Side-chain substitutions in a minibinder against a bacterial GIY-YIG protein

The target is a bacterial GIY-YIG domain-containing protein, possibly a single domain of a longer chain.

Target sequence: MELSYVYILRCSDGTYYTGVASNLEKRLVDHQMGEDPKSYTAKRRPVELVWYSEFSDITIAISKEKQIKNWSKFKKEALIAGRYSDLPNLAKKKFN

Starting design, a 90-residue minibinder: MTEIETLKEFIEQLKVYRKEVERLEKMKGAAKSAVRNAQFRVRVTEQFLFKLIGRIAKKLSKKLAKEAKKEKKFDLKKAEEYYEKLNALQ

The site on the target spans a helical face (Leu24, Glu25, Leu28, Val29, Gln32 and Met33), a strand running from Glu48 to Tyr52, and the loop residues Glu35, Arg45 and Pro46. The starting binder meets it mainly through helix 2, with a small contribution from helix 1. All structures and binding outcomes here are computed, and none has been measured. Each mutant is made from the best design so far, called the incumbent, and is compared with it.

1. F40M changes a helix 2 phenylalanine that rests against target Leu24, Glu25, Leu28 and Leu49. Should F40M be adopted, the target is predicted to be held more tightly, and the mutant becomes the incumbent. Met40 keeps target Glu25 and Leu49 and trades the two helical leucines for Tyr52. Elsewhere, binder Tyr17 gains a hydrogen bond to target Glu48, while binder Arg36 and Arg41 reach target Tyr52 and Glu48, respectively. A flexible hydrophobic chain may let the binder settle against the strand more easily than a rigid ring does.

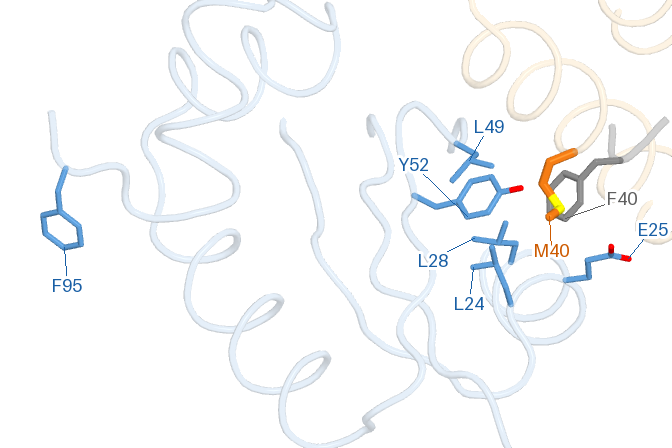
F40M among target Leu24, Glu25, Leu28, Leu49 and Tyr52, with the old side chain in gray, the new one in orange and target residues in blue. Each close-up shows one of several predicted models, with close polar atoms joined by dashes; the description keeps to bonds found in a majority of the models.

2. N37Q lengthens a helix 2 amide that touches target Tyr52. Placed in the incumbent, it shifts predicted binding favorably and is carried forward with F40M. Gln37 lies against both Trp51 and Tyr52 of the target, while binder Arg36 eases away from Tyr52. The extra methylene probably gives better reach along this aromatic stretch of the strand.

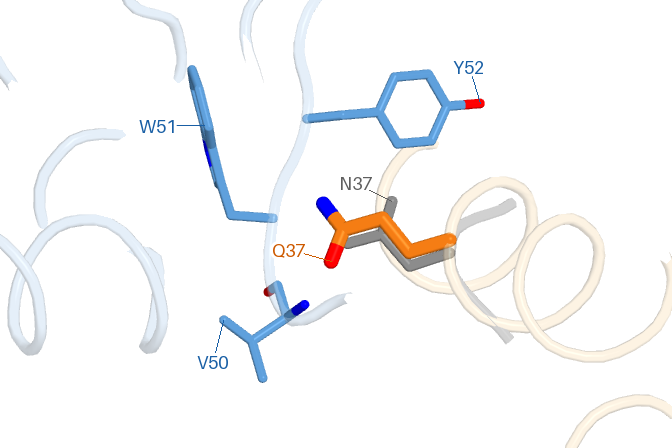
N37Q beside target Val50, Trp51 and Tyr52.

3. Q37M replaces the glutamine lying against target Trp51 and Tyr52 with a nonpolar chain of similar length. As I read the prediction, Q37M is a non-event for binding, and Gln37 stays. Met37 covers target Leu49, Val50 and Trp51, and binder Val44 regains a contact with target Glu25. Length may count for more than polarity here, since glutamine and methionine serve about equally.

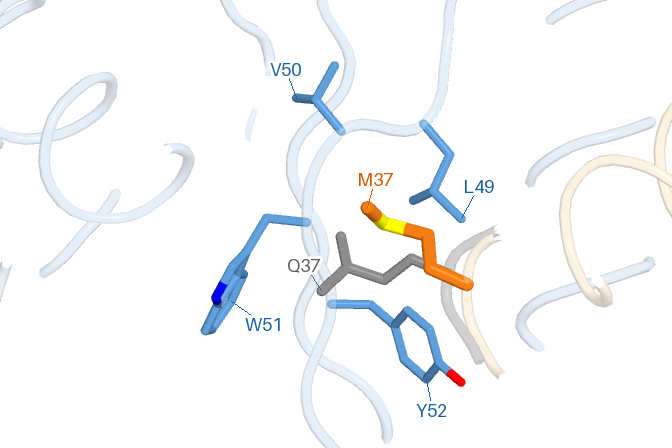
Q37M along target Leu49, Val50, Trp51 and Tyr52.

4. R41L changes a helix 2 arginine that leans on target Leu49 and hydrogen-bonds to its backbone. The mutant is expected to bind less avidly than the incumbent and is set aside. Leu41 finds no lasting contact, and the binder shifts on the target. Binder Tyr17 loses its hydrogen bond to target Glu48, and binder Met40 and Arg43 lose packing against target Leu49 and Glu25, respectively. A leucine side chain cannot donate a hydrogen bond, which suggests that the link to the strand helps fix the pose.

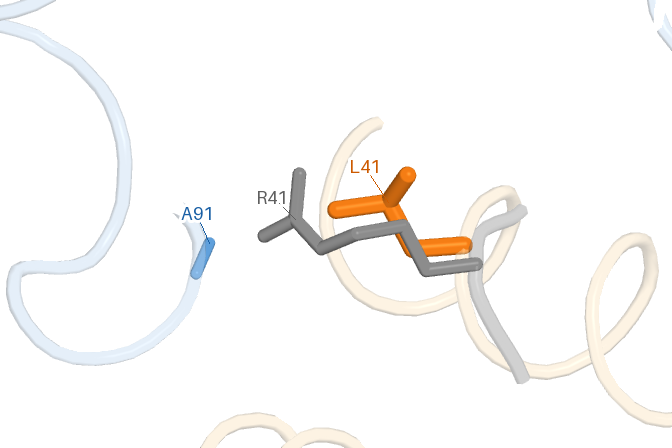
R41L near target Ala91, with the old binder laid onto the new pose.

5. R43E reverses the charge of a helix 2 arginine that sits against target Glu25 and forms a salt bridge with it. In this mutant, predicted recognition of the target is poorer than in the incumbent, so Arg43 is kept. Glu43 puts a carboxylate close to that of target Glu25. Exchanging attraction for repulsion is the likely cost.

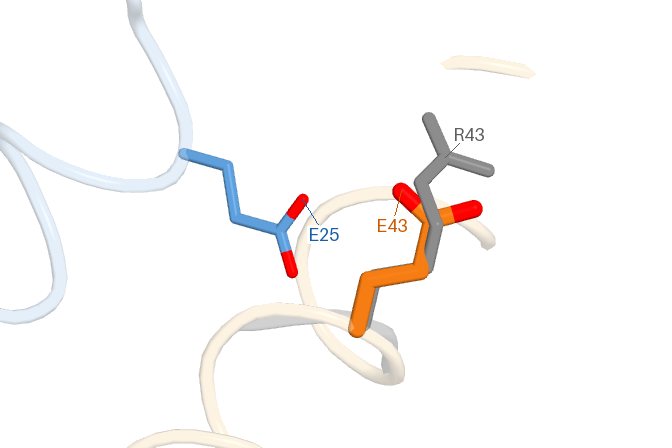
R43E next to target Glu25.

6. F10Q puts a polar amide in place of a helix 1 phenylalanine that presses on target Gln32 and Pro46. Should F10Q be adopted, the target is predicted to be held far more tightly, and it joins F40M and N37Q in the incumbent. Gln10 only grazes the same two residues. Binder Gln37 gains a hydrogen bond to the backbone of target Val50 and binder Val44 meets target Glu25, while binder Lys51 loses its salt bridge to target Asp30. Removing the ring may let helix 2 seat better, although the contacts do not account for so large a gain.

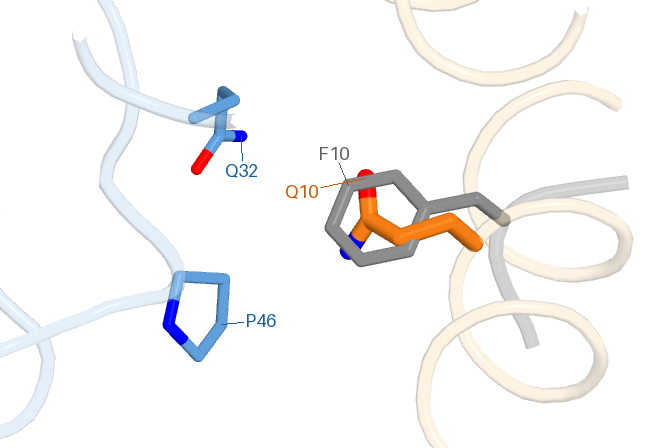
F10Q beside target Gln32 and Pro46.

7. E9R reverses the charge of a helix 1 glutamate that just brushes target Pro46. Placed in the incumbent, it leaves computed binding about where it was and is not retained. Arg9 has no persistent partner, though binder Gln37 picks up target Trp51. The position seems too peripheral for its charge to matter.

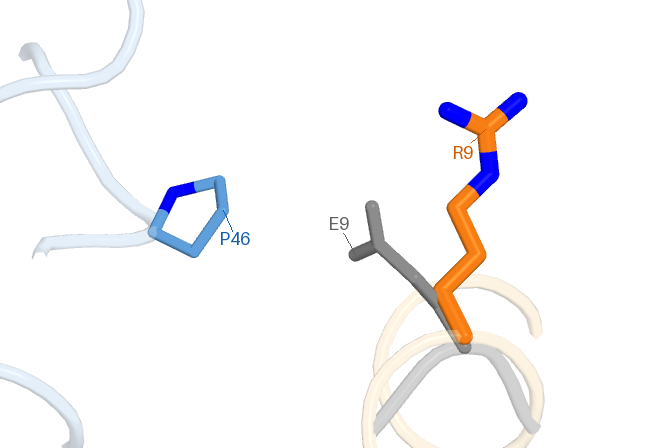
E9R near target Pro46.

8. L52W enlarges a helix 2 leucine in marginal contact with target Met33. My reading is that L52W makes no real difference to predicted binding, and Leu52 stays. Trp52 rests more fully on target Met33, and binder Gln10 gains a hydrogen bond to target Gln32. The added surface may be redundant, because binder Phe48, Lys51 and Arg55 already touch that methionine.

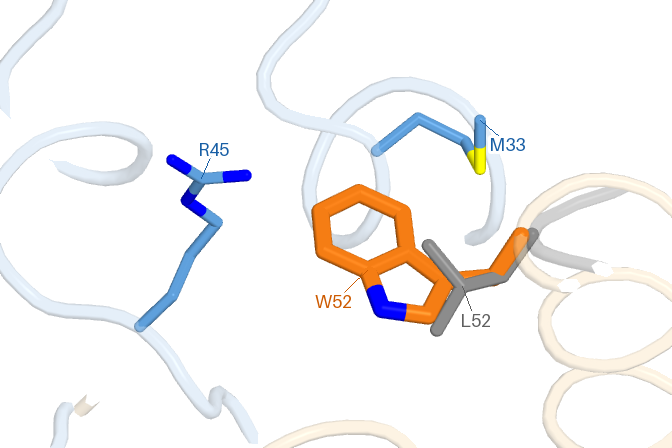
L52W with target Met33 and Arg45.

9. R41Q removes the charge from the arginine that lies against target Glu48 and Leu49 and hydrogen-bonds to the Leu49 backbone. The mutant is expected to bind about as well as the incumbent, which stands. Gln41 preserves both the packing against target Leu49 and the backbone bond. Taken with R41L, this suggests that the position needs a hydrogen-bond donor more than a positive charge.

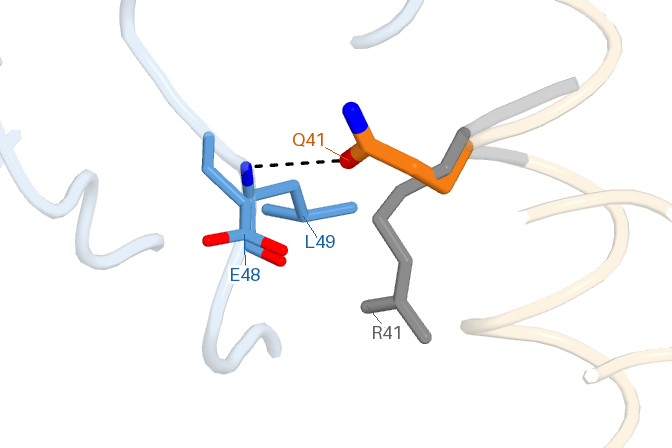
R41Q beside target Glu48 and Leu49.

10. F48W widens a helix 2 ring that covers target Gln32 and Met33. Modelled recognition of the target is about equal to the incumbent's, and Phe48 remains. Trp48 keeps both contacts, reaches target Pro46 and hydrogen-bonds to the backbone of target Gln32. The contacts do not explain why these additions bring no benefit.

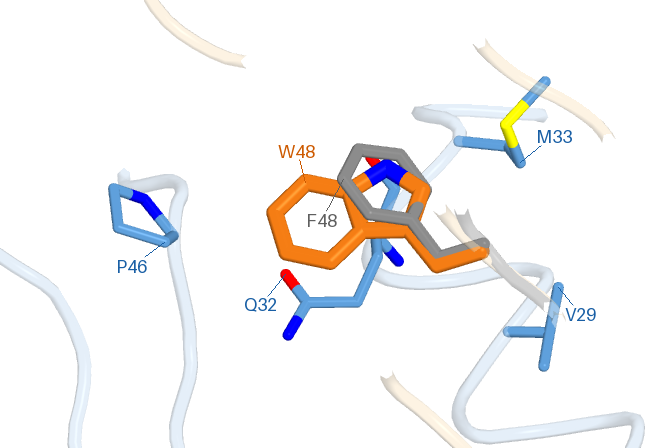
F48W among target Val29, Gln32, Met33 and Pro46.

11. K51R exchanges one basic residue for another where helix 2 lies across target Val29 and Met33. Should K51R be adopted, the target is predicted to be held about equally tightly, so Lys51 stays. Arg51 retains that packing and adds salt bridges to target Asp30 and Glu35. Such pairs may gain little over the interactions those charges already have with water.

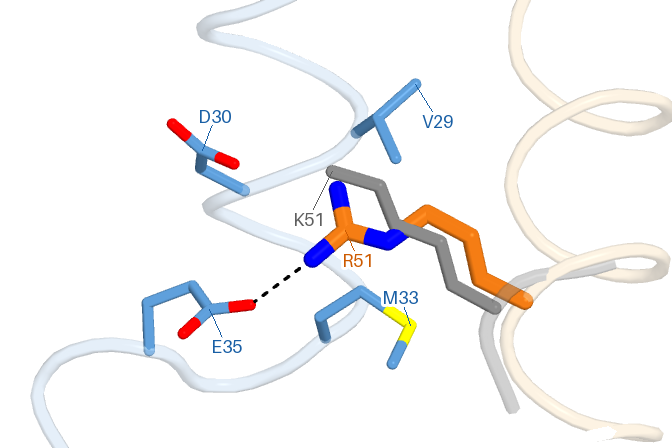
K51R with target Val29, Asp30, Met33 and Glu35.

12. F48Y adds a hydroxyl to the binder ring that sits on target Gln32 and Met33. Introduced into the incumbent, it leaves predicted binding essentially unchanged and is not carried forward. Tyr48 touches the same pair. The hydroxyl finds no hydrogen-bond partner on the target and appears to be accommodated without cost.

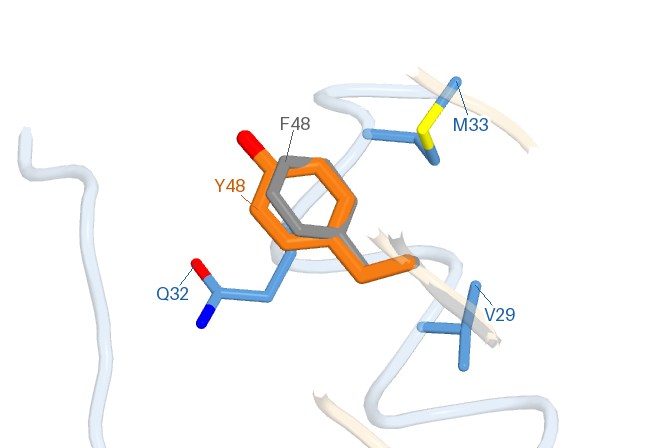
F48Y beside target Val29, Gln32 and Met33.

13. Y17R replaces a helix 1 tyrosine that both lies against target Glu48 and hydrogen-bonds to it. The way I see it, Y17R is a large loss for predicted binding, and Tyr17 is kept. Arg17 makes no stable contact. Binder Arg41 gains a salt bridge to target Glu48, but binder Gln37 and Arg55 lose their hydrogen bonds to the backbones of target Val50 and Met33, respectively. The ring probably positions its hydroxyl in a way that steadies the wider interface, a job that a flexible arginine does not do despite its complementary charge.

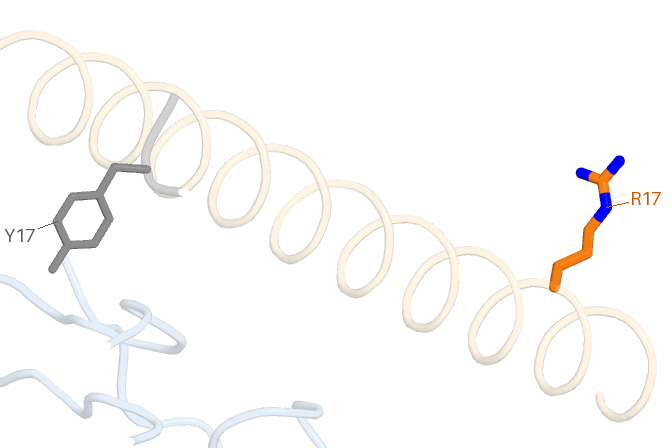
Y17R with the old binder laid onto the new pose and no target residue near enough to draw.

14. V44R puts a long, charged chain in place of the helix 2 valine nestled against target Glu25, Leu28 and Val29. The mutant is expected to bind far less avidly than the incumbent and is dropped. The complex cannot be modelled with confidence, so no new contacts can be assigned. Valine sits in the middle of the interface, where arginine likely has too little room and would have to bury its charge against hydrophobic residues.

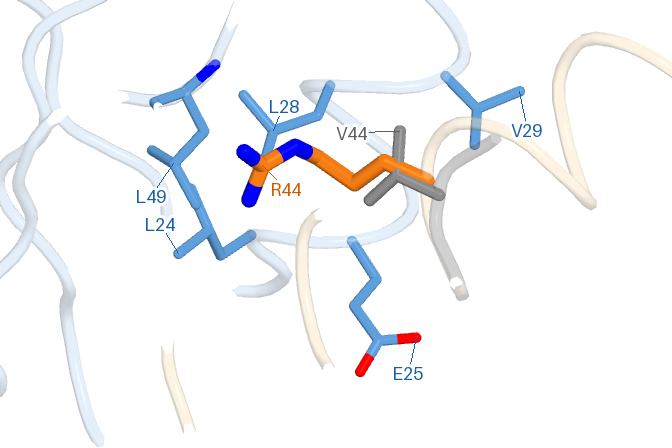
V44R laid onto the earlier design's pose, with target Leu24, Glu25, Leu28, Val29 and Leu49.

15. F48H brings a smaller, more polar ring to the binder position facing target Gln32 and Met33. In this mutant, computed recognition of the target roughly matches that of the incumbent, which is unchanged. His48 maintains both contacts. This patch apparently does not demand a strongly hydrophobic partner.

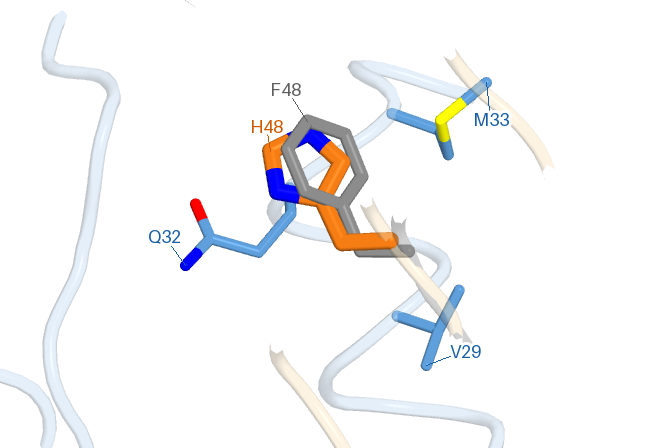
F48H beside target Val29, Gln32 and Met33.

16. R41E puts an acid in place of the arginine that contacts target Glu48 and Leu49 and bonds to the strand backbone. Should R41E be adopted, the target is predicted to be held far more weakly, so Arg41 stays. Glu41 has no lasting contact, binder Tyr17 loses both of its interactions with target Glu48, and binder Gln37 loses its bond to target Val50. Like leucine, glutamate lacks the donor that arginine and glutamine supply. Added repulsion from target Glu48 could explain the larger penalty.

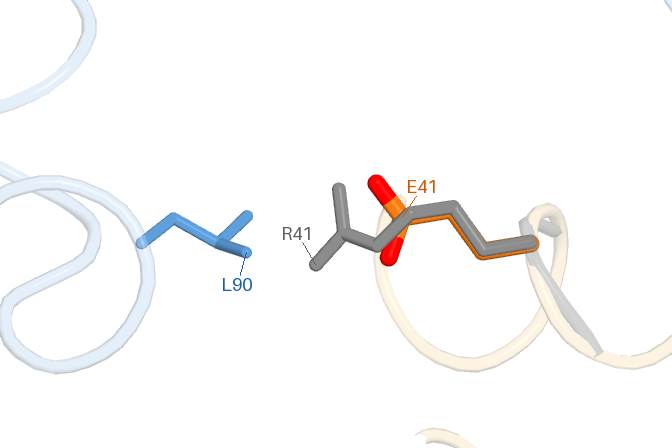
R41E near target Leu90, with the old binder laid onto the new pose.

17. R36I swaps a helix 2 arginine that skims target Tyr52 for a branched hydrophobic residue. Placed in the incumbent, it leaves modelled binding much as it was and is not kept. Ile36 touches target Tyr52 just as lightly, and binder Arg43 loses its packing against target Glu25. Neither side chain at position 36 seems to engage the target enough to matter.

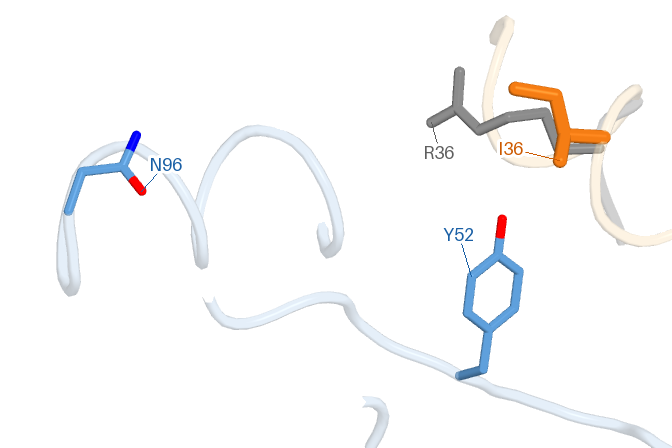
R36I near target Tyr52 and Asn96.

18. F48V trades the binder ring on target Gln32 and Met33 for a small aliphatic group. To my eye, F48V is neutral for predicted binding, and Phe48 remains. Val48 still reaches both residues and also meets target Val29. With tryptophan, tyrosine, histidine and valine all tolerated, modest packing appears sufficient here and aromaticity unnecessary.

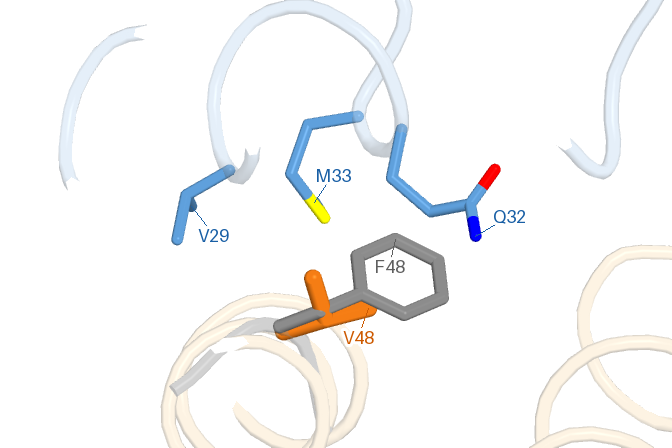
F48V beside target Val29, Gln32 and Met33.

19. V16K adds a charge at a helix 1 valine that has no regular contact with the target. The mutant is expected to bind about as well as the incumbent and is not taken up. Lys16 also stays clear of the target, which probably explains the tolerance. Binder Gln37 loses its hydrogen bond to the backbone of target Val50, suggesting that this bond alone is not decisive.

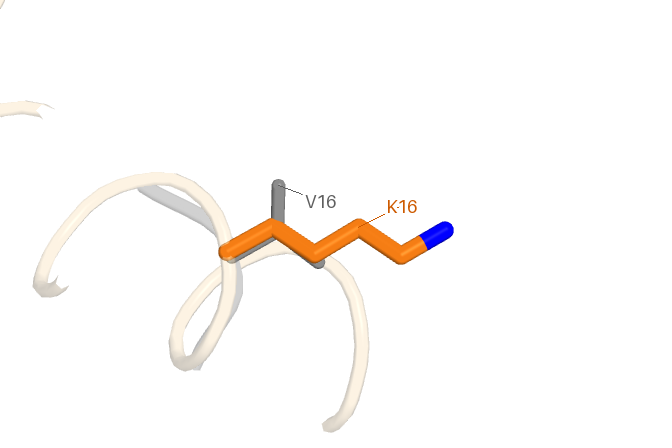
V16K, with no target residue near enough to draw.

The best design overall carries F10Q/N37Q/F40M. It is predicted to bind far better than the starting design, and its interface is modelled with confidence.

Final sequence: MTEIETLKEQIEQLKVYRKEVERLEKMKGAAKSAVRQAQMRVRVTEQFLFKLIGRIAKKLSKKLAKEAKKEKKFDLKKAEEYYEKLNALQ

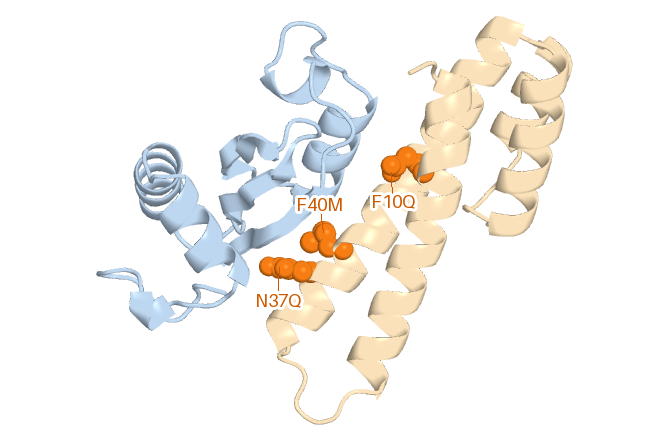
The whole final complex, with the target in pale blue, the binder in pale orange and the F10Q/N37Q/F40M side chains as orange spheres.

The predictions favor a binder whose helix 2 engages the target's helix and strand together. On the strand side, they favor binder Tyr17 against target Glu48, and a hydrogen-bond donor at binder position 41, arginine or glutamine, for the backbone of target Leu49. Binder position 37 does best with the reach of glutamine or methionine. At position 40, methionine is preferred to phenylalanine, and in the final model it spans target Leu24, Glu25, Leu49 and Tyr52.

On the helical side, the predictions favor compact, hydrophobic binder Val44 against target Leu28 and Val29, and positive binder Arg43 opposite target Glu25. Binder Gln47 hydrogen-bonds to target Glu25, and binder Arg55 engages target Met33 and Glu35, but neither is varied here. At binder position 10, a lightly touching glutamine is strongly preferred to phenylalanine. Binder position 48 accepts a range of sizes, position 51 takes either lysine or arginine, and the substitutions tried at 9, 16, 36 and 52 change little.

The changes to avoid in the binder are an acid at 41 or 43, where each faces a target glutamate, loss of the donor at 41, arginine in place of Tyr17, and a long charged chain at 44. Extra contacts around target Met33 and its neighbors bring no predicted gain in binding.